Engineer: The target is dephospho-CoA kinase from Bacteriovoracales: MKLKEIFITKKPAERLHQITSPVIGLTGGIATGKSTVSNYLQEKGLPVICADKLVKEVYRDKETLNFISSEFPNVLNDNQIDFKKLRELAFSSTENREKLESFIYQKLPFVFKSKLSEFNNPQFVIYDIPLLFEKEMENLFDVTICVYCSKEEQVKRIIKRDQSSEEMALKILENQLPIDQKKELSDFKIKNSGTIEKLELEIEALLSILLEE

The starting design is a 67-residue minibinder: MSSSEISDELAEEMMSTGYVLAEKYFKKNGLSREEARSAAELLFRLALLIESEEEMRELIKELKESI

Here is the predicted structure of the unmutated complex.
Amino acid sequence: MKLKEIFITKKPAERLHQITSPVIGLTGGIATGKSTVSNYLQEKGLPVICADKLVKEVYRDKETLNFISSEFPNVLNDNQIDFKKLRELAFSSTENREKLESFIYQKLPFVFKSKLSEFNNPQFVIYDIPLLFEKEMENLFDVTICVYCSKEEQVKRIIKRDQSSEEMALKILENQLPIDQKKELSDFKIKNSGTIEKLELEIEALLSILLEE
Amino acid sequence: MSSSEISDELAEEMMSTGYVLAEKYFKKNGLSREEARSAAELLFRLALLIESEEEMRELIKELKESI
């Protein structure tokens, strides 16, 4: 399967990490069910790269472990990074935060391309990234997709998931772009309300629009 | 080894609610909007090292209490 030519909107120089494959950005809002959509796409055998899993790949790299041990003493236990110790040192100063952030940022293109090669030069790739619009990254993608539900459903799902109050759920939602704004900014949308069966129908309908054999 | 896996629900809580709380925490501590976003992203990226549900819940609790 490949992305239809009309949806290939970027040249390599314009794309995320300047790759030759077309890239679809998949995002959503708090508690909108983006992970459910991402998992469904992966189970269909589509080439999905998850932003947070890429960061995990950075931590498995030997160059990263050497950097960490050199710049942040005593944070490794049996060649594994201790979160608590690294957090304490990294957040002890702006210099340490920026040093670690800069290193991770420099590694991301390499781990992305390594992950991409595991798909044997795919016809397109889906990048699962939660804060696509908040990071102002929309122009790096050939296509953007927003998984959404109503604000009322977000509130209900946050309360249930976090075992929190409605007041807390509303506070948390106020600190991100509203889901209706993300919907408006995205090229395409997947509604996640109701049953898993309805969600799967929404996904399949969108795939039939975007993809061809 | 990692014996216990972070549940999908807990990981999603950290990725969404935890990230928002962290950004708010850093803004409250005097960082600009862009600096706070960057610091929250770094904290989230470090949180991906956590393999214990107990440690992840401790982090989320800390963030909730700081605002």

Where does it sit?

Analyst: Its first helix lies along target Pro130, Leu131, Arg161, Asp162 and Ile172. Its second meets a largely nonpolar surface including target Val55, Tyr59, Phe83, Phe91 and Leu100. All structures and binding effects here are computed, not measured.

Engineer: Binder Glu41 forms a salt bridge with target Lys135, and binder Leu43 rests on target Phe83, Arg87 and Phe91. What about Glu41 to Trp with Leu43 to Val?

Analyst: The pair is predicted to be strongly deleterious. The tryptophan only grazes target Lys135, and the shorter valine reaches just target Phe91. Either change could be responsible.

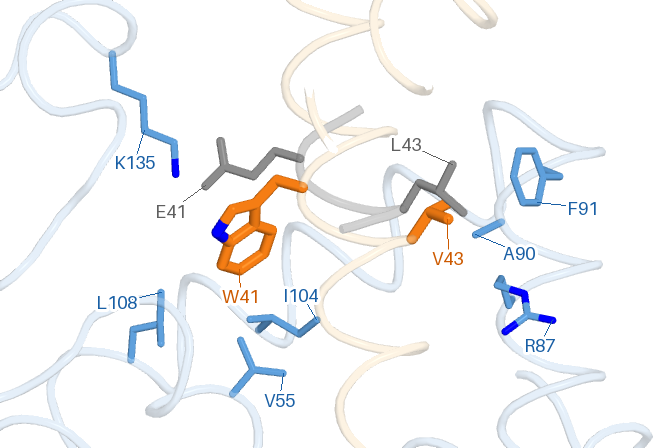
Glu41 to Trp and Leu43 to Val near target Arg87, Phe91 and Lys135, with old side chains gray, new ones orange and target residues blue. Throughout, dashed lines are the polar contacts of just the one model drawn; only those that persist from model to model count as bonds in the text.

Engineer: And binder Met15 to Glu? The methionine lies against target Pro130.

Analyst: That scores far below the starting design. The proline contact disappears and the glutamate sits near target Asp52, so nonpolar packing is probably traded for repulsion between two acids.

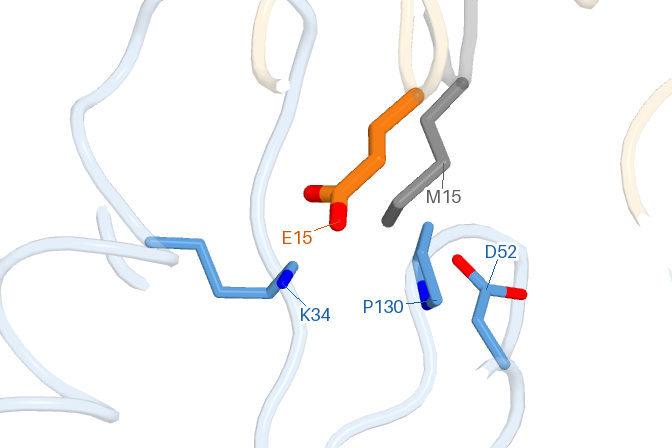
Met15 to Glu beside target Asp52 and Pro130.

Engineer: Binder Glu13 touches target Arg161 and the like-charged Asp162, while binder Leu49 packs against target Tyr59, Ile81 and Phe83. How does Glu13 to Met with Leu49 to Glu fare?

Analyst: It is much less likely to bind, by the model, and has no reliable pose. A charge among those nonpolar side chains could be costly, but this design cannot separate the substitutions.

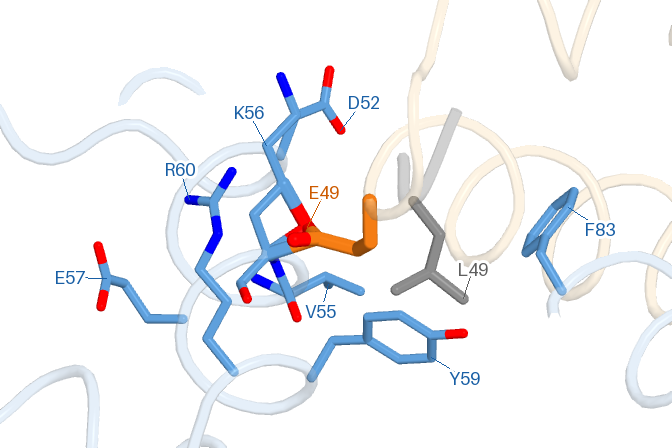
Leu49 to Glu near target Val55, Tyr59 and Phe83.

Engineer: Next is binder Lys24 to Ala with Leu43 to Trp. The lysine only brushes target Asn175, and the leucine spans target Phe83, Arg87 and Phe91.

Analyst: This design scores below the start. The alanine still brushes the asparagine, while the tryptophan keeps only target Phe91, as valine does. Leucine's shape may fit best, though both replacements come with a second substitution.

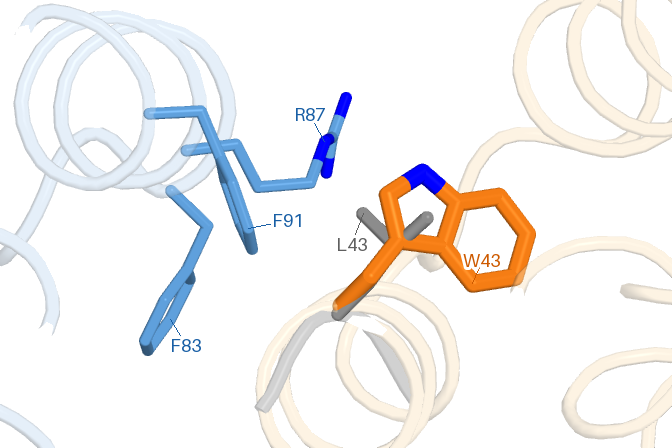
Leu43 to Trp beside target Phe83, Arg87 and Phe91.

Engineer: What about binder Arg45 to His? The arginine packs against target Val55 and Ile104, near the positive Lys135, and has a backbone hydrogen bond to target Tyr59.

Analyst: It is predicted to be neutral, so the starting design stays. Histidine keeps the valine contact and the backbone bond, and meets target Tyr105 instead of Ile104. Arginine's charge seems dispensable.

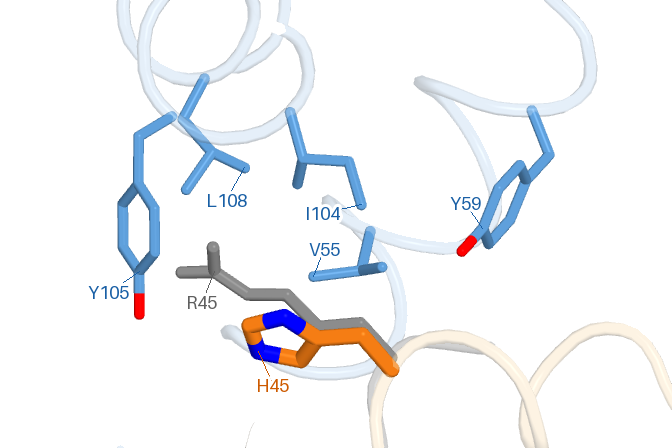
Arg45 to His among target Val55, Tyr59, Ile104 and Tyr105.

Engineer: Binder Ser38 hydrogen-bonds to target Glu101. Suppose Ser38 to Tyr accompanies Glu13 to His, beside target Arg161 and Asp162.

Analyst: The prediction is strongly deleterious, with no dependable placement of the binder. Tyrosine may be too bulky for the serine's spot, but the histidine could matter as much.

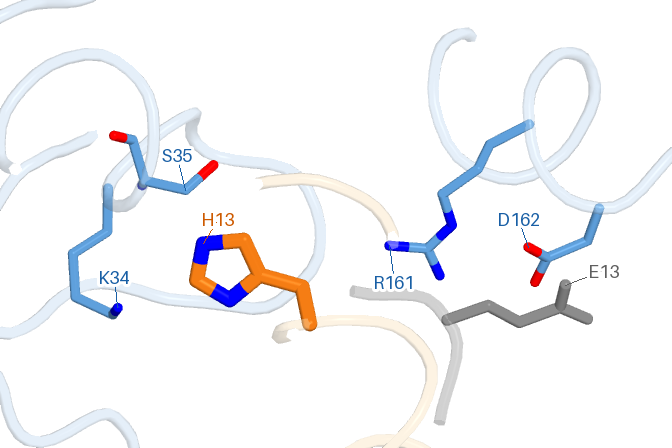
Glu13 to His, laid onto the earlier design's pose, near target Arg161 and Asp162.

Engineer: Take binder Ala39 to Leu with Glu55 to Val. The alanine lightly touches target Phe91 and Arg97, and the glutamate skims target Phe83 and Lys84.

Analyst: Together they score far below the start, and the pose is uncertain. Such faint contacts explain little, though leucine might crowd a space suited to alanine.

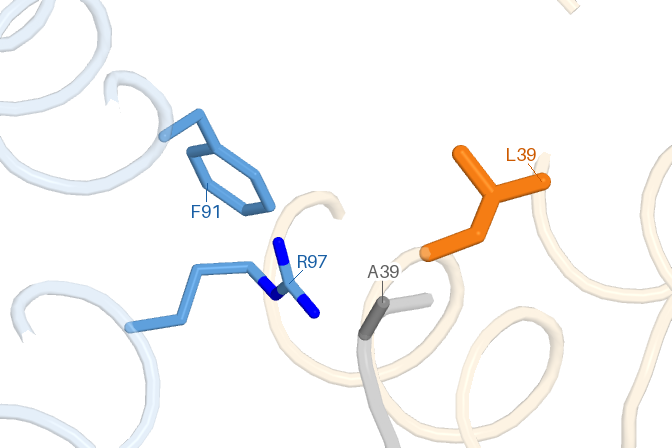
Ala39 to Leu, laid onto the earlier design's pose, near target Phe91 and Arg97.

Engineer: Binder Glu12 packs against target Ser35 and hydrogen-bonds to it. What about Glu12 to Asp, plus Glu55 to Asp at that faint contact with target Phe83 and Lys84?

Analyst: By the model, this design is far less likely to bind, and no convincing pose emerges. Both charges survive, so aspartate's shorter reach or weaker helix preference may be the cause, at either position.

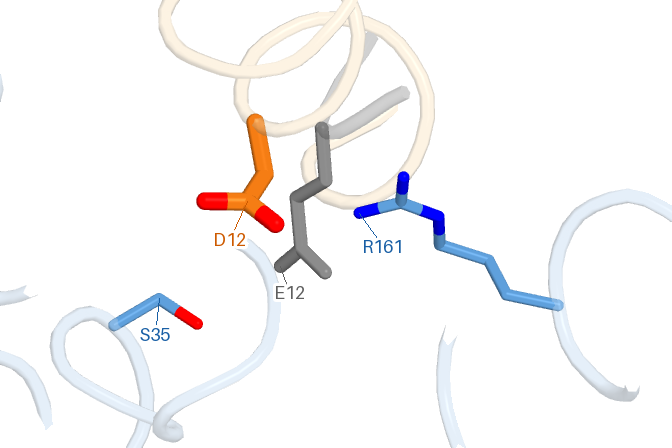
Glu12 to Asp near target Ser35 and Arg161.

Engineer: And binder Glu13 to Lys alone, where the glutamate meets target Arg161 and Asp162?

Analyst: That is predicted to be strongly deleterious. There is no trustworthy pose to inspect. Lysine could pair with the aspartate in principle, but repulsion from the arginine may outweigh that.

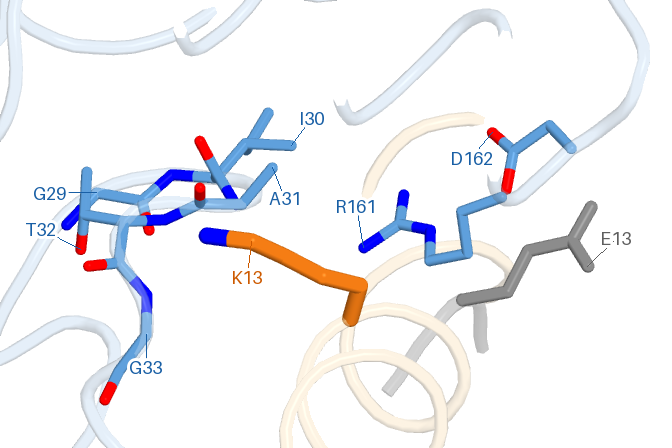
Glu13 to Lys, laid onto the earlier design's pose, near target Ala31, Arg161 and Asp162.

Engineer: What about binder Glu13 to Gly, removing the side chain from those same two target residues?

Analyst: It scores far below the start, again without a settled pose. Glycine offers no side-chain packing and tends to destabilize helices, and either could explain this.

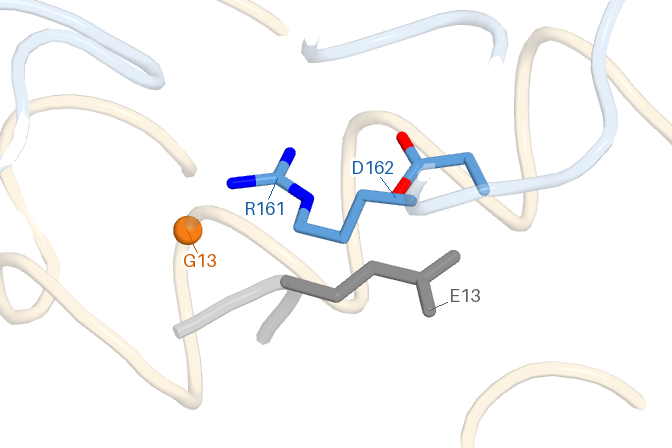
Glu13 to Gly, laid onto the earlier design's pose, beside target Arg161 and Asp162.

Engineer: How does binder Glu41 to Leu fare, given the glutamate's salt bridge with target Lys135?

Analyst: It is predicted to be beneficial and becomes the current lead. Leucine packs against target Lys135, presumably along its hydrocarbon stem. That snug contact may be worth more than the salt bridge, whereas the earlier tryptophan hardly makes contact.

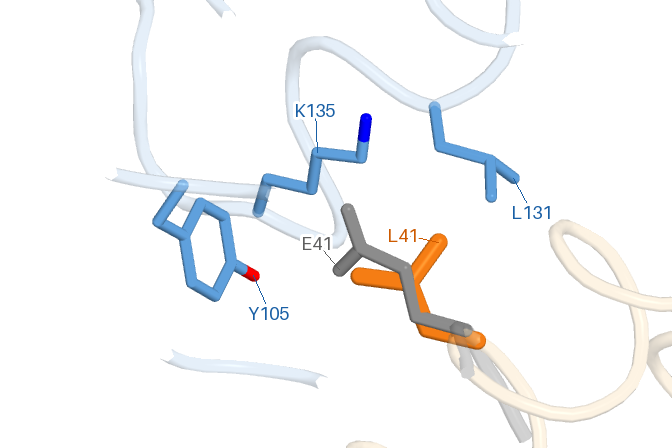
Glu41 to Leu near target Tyr105, Leu131 and Lys135.

Engineer: On that lead, consider binder Leu42 to Met. The leucine sits among target Phe91, Arg97, Leu100 and Glu101.

Analyst: The result scores far below the current lead. The pose shifts, and methionine leaves target Phe91 and Glu101 while reaching target Phe72, Leu89, Ala90 and Asn96. Binder Leu43 also loses both target phenylalanines. Branched leucine probably holds this helix in place better than a long, flexible chain.

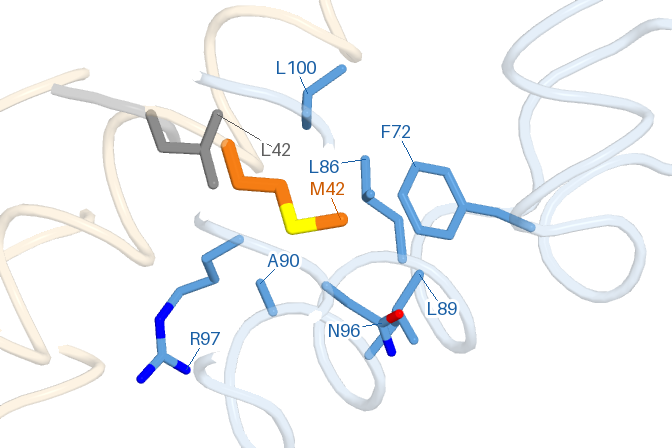
Leu42 to Met among target Phe72, Leu89, Ala90, Arg97 and Leu100.

Engineer: Binder Tyr25 has no consistent target contact, and binder Phe44 rests against target Asp52. What about Tyr25 to Val with Phe44 to Tyr?

Analyst: This design is more likely to bind, by the model, and takes over as the current lead, keeping Leu41. The new tyrosine hydrogen-bonds to target Asp52 and also packs against target Leu131, while binder Arg37 gains a salt bridge with target Glu136. A hydroxyl plausibly suits that acid, but the valine, still without steady contact, may contribute too.

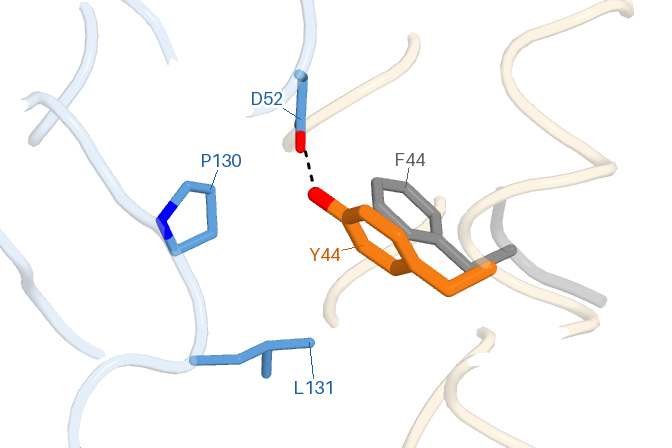
Phe44 to Tyr beside target Asp52, Pro130 and Leu131.

Engineer: Next is binder Ala47 to Arg. The alanine just grazes target Phe83.

Analyst: The substitution is predicted to be strongly deleterious. The binder shifts, leaving the arginine in faint contact with target Asn175, and binder Thr17 loses target Arg161, Asp162 and Ile172. The original pose probably lacks room for this long, charged side chain.

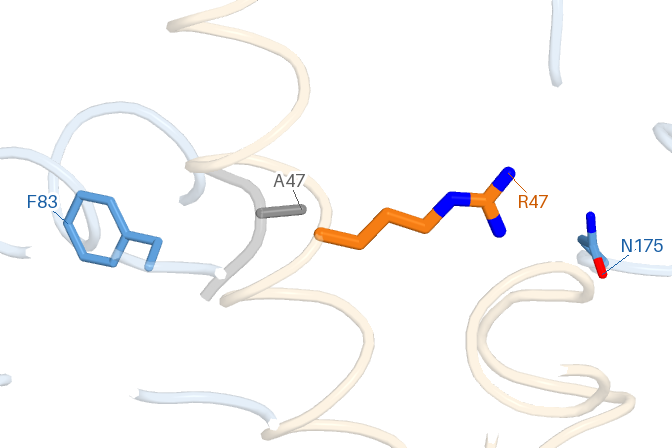
Ala47 to Arg with target Phe83 and Asn175.

Engineer: And binder Glu13 to Met alone? In the current lead, the glutamate packs against target Arg161 and makes a backbone hydrogen bond with it.

Analyst: It scores about level with the current lead and is not carried forward. Methionine packs against target Ala31, Ile158, Arg161 and Asp162, but binder Thr17 loses its hydrogen bonds to the last two, so the effects may cancel. An acid is apparently not essential here. That casts suspicion on Leu49 to Glu in the earlier pair, although the background differs.

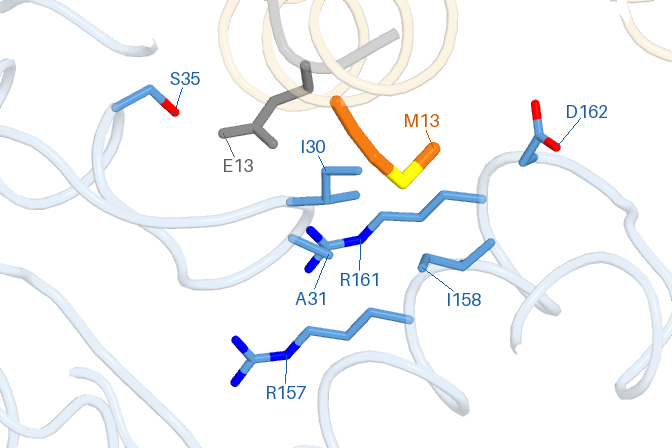
Glu13 to Met near target Ala31, Ile158, Arg161 and Asp162.

Engineer: Which design comes out best overall?

Analyst: The one carrying Tyr25 to Val, Glu41 to Leu and Phe44 to Tyr. It scores far above the start, with a confidently predicted interface: MSSSEISDELAEEMMSTGYVLAEKVFKKNGLSREEARSAALLLYRLALLIESEEEMRELIKELKESI

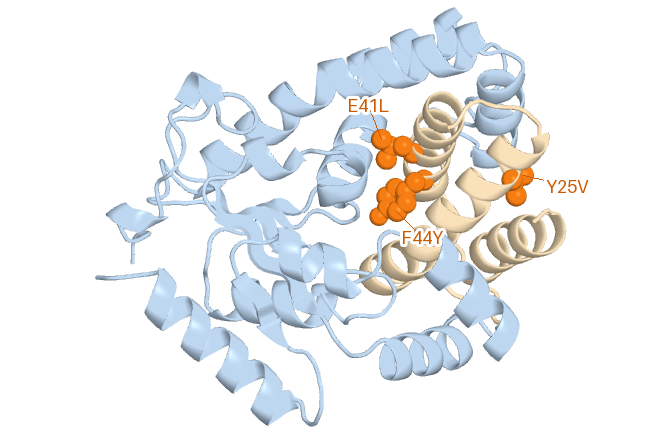
The whole final complex, with the target pale blue, the binder pale orange and side chains that differ from the start as orange spheres.

Engineer: So what does this target want from a binder?

Analyst: The predictions favor leucines at binder positions 42, 43, 46 and 49, covering the surface around target Tyr59, Phe83, Phe91 and Leu100. They also favor binder Leu41 against target Lys135 and, as part of a paired change, binder Tyr44 bonding to target Asp52. On the first helix, binder Thr17 supplies hydrogen bonds to target Arg161 and Asp162, and position 13 accepts glutamate or methionine, both long and without positive charge. Binder position 45 takes arginine or histidine.

The single substitutions argue against lysine or glycine at binder position 13, glutamate at 15, methionine at 42 and arginine at 47. Less certainly, the paired ones suggest keeping binder Glu12 and Glu55, keeping positions 38 and 39 small, and avoiding a resized side chain at 43 or an acid at 49.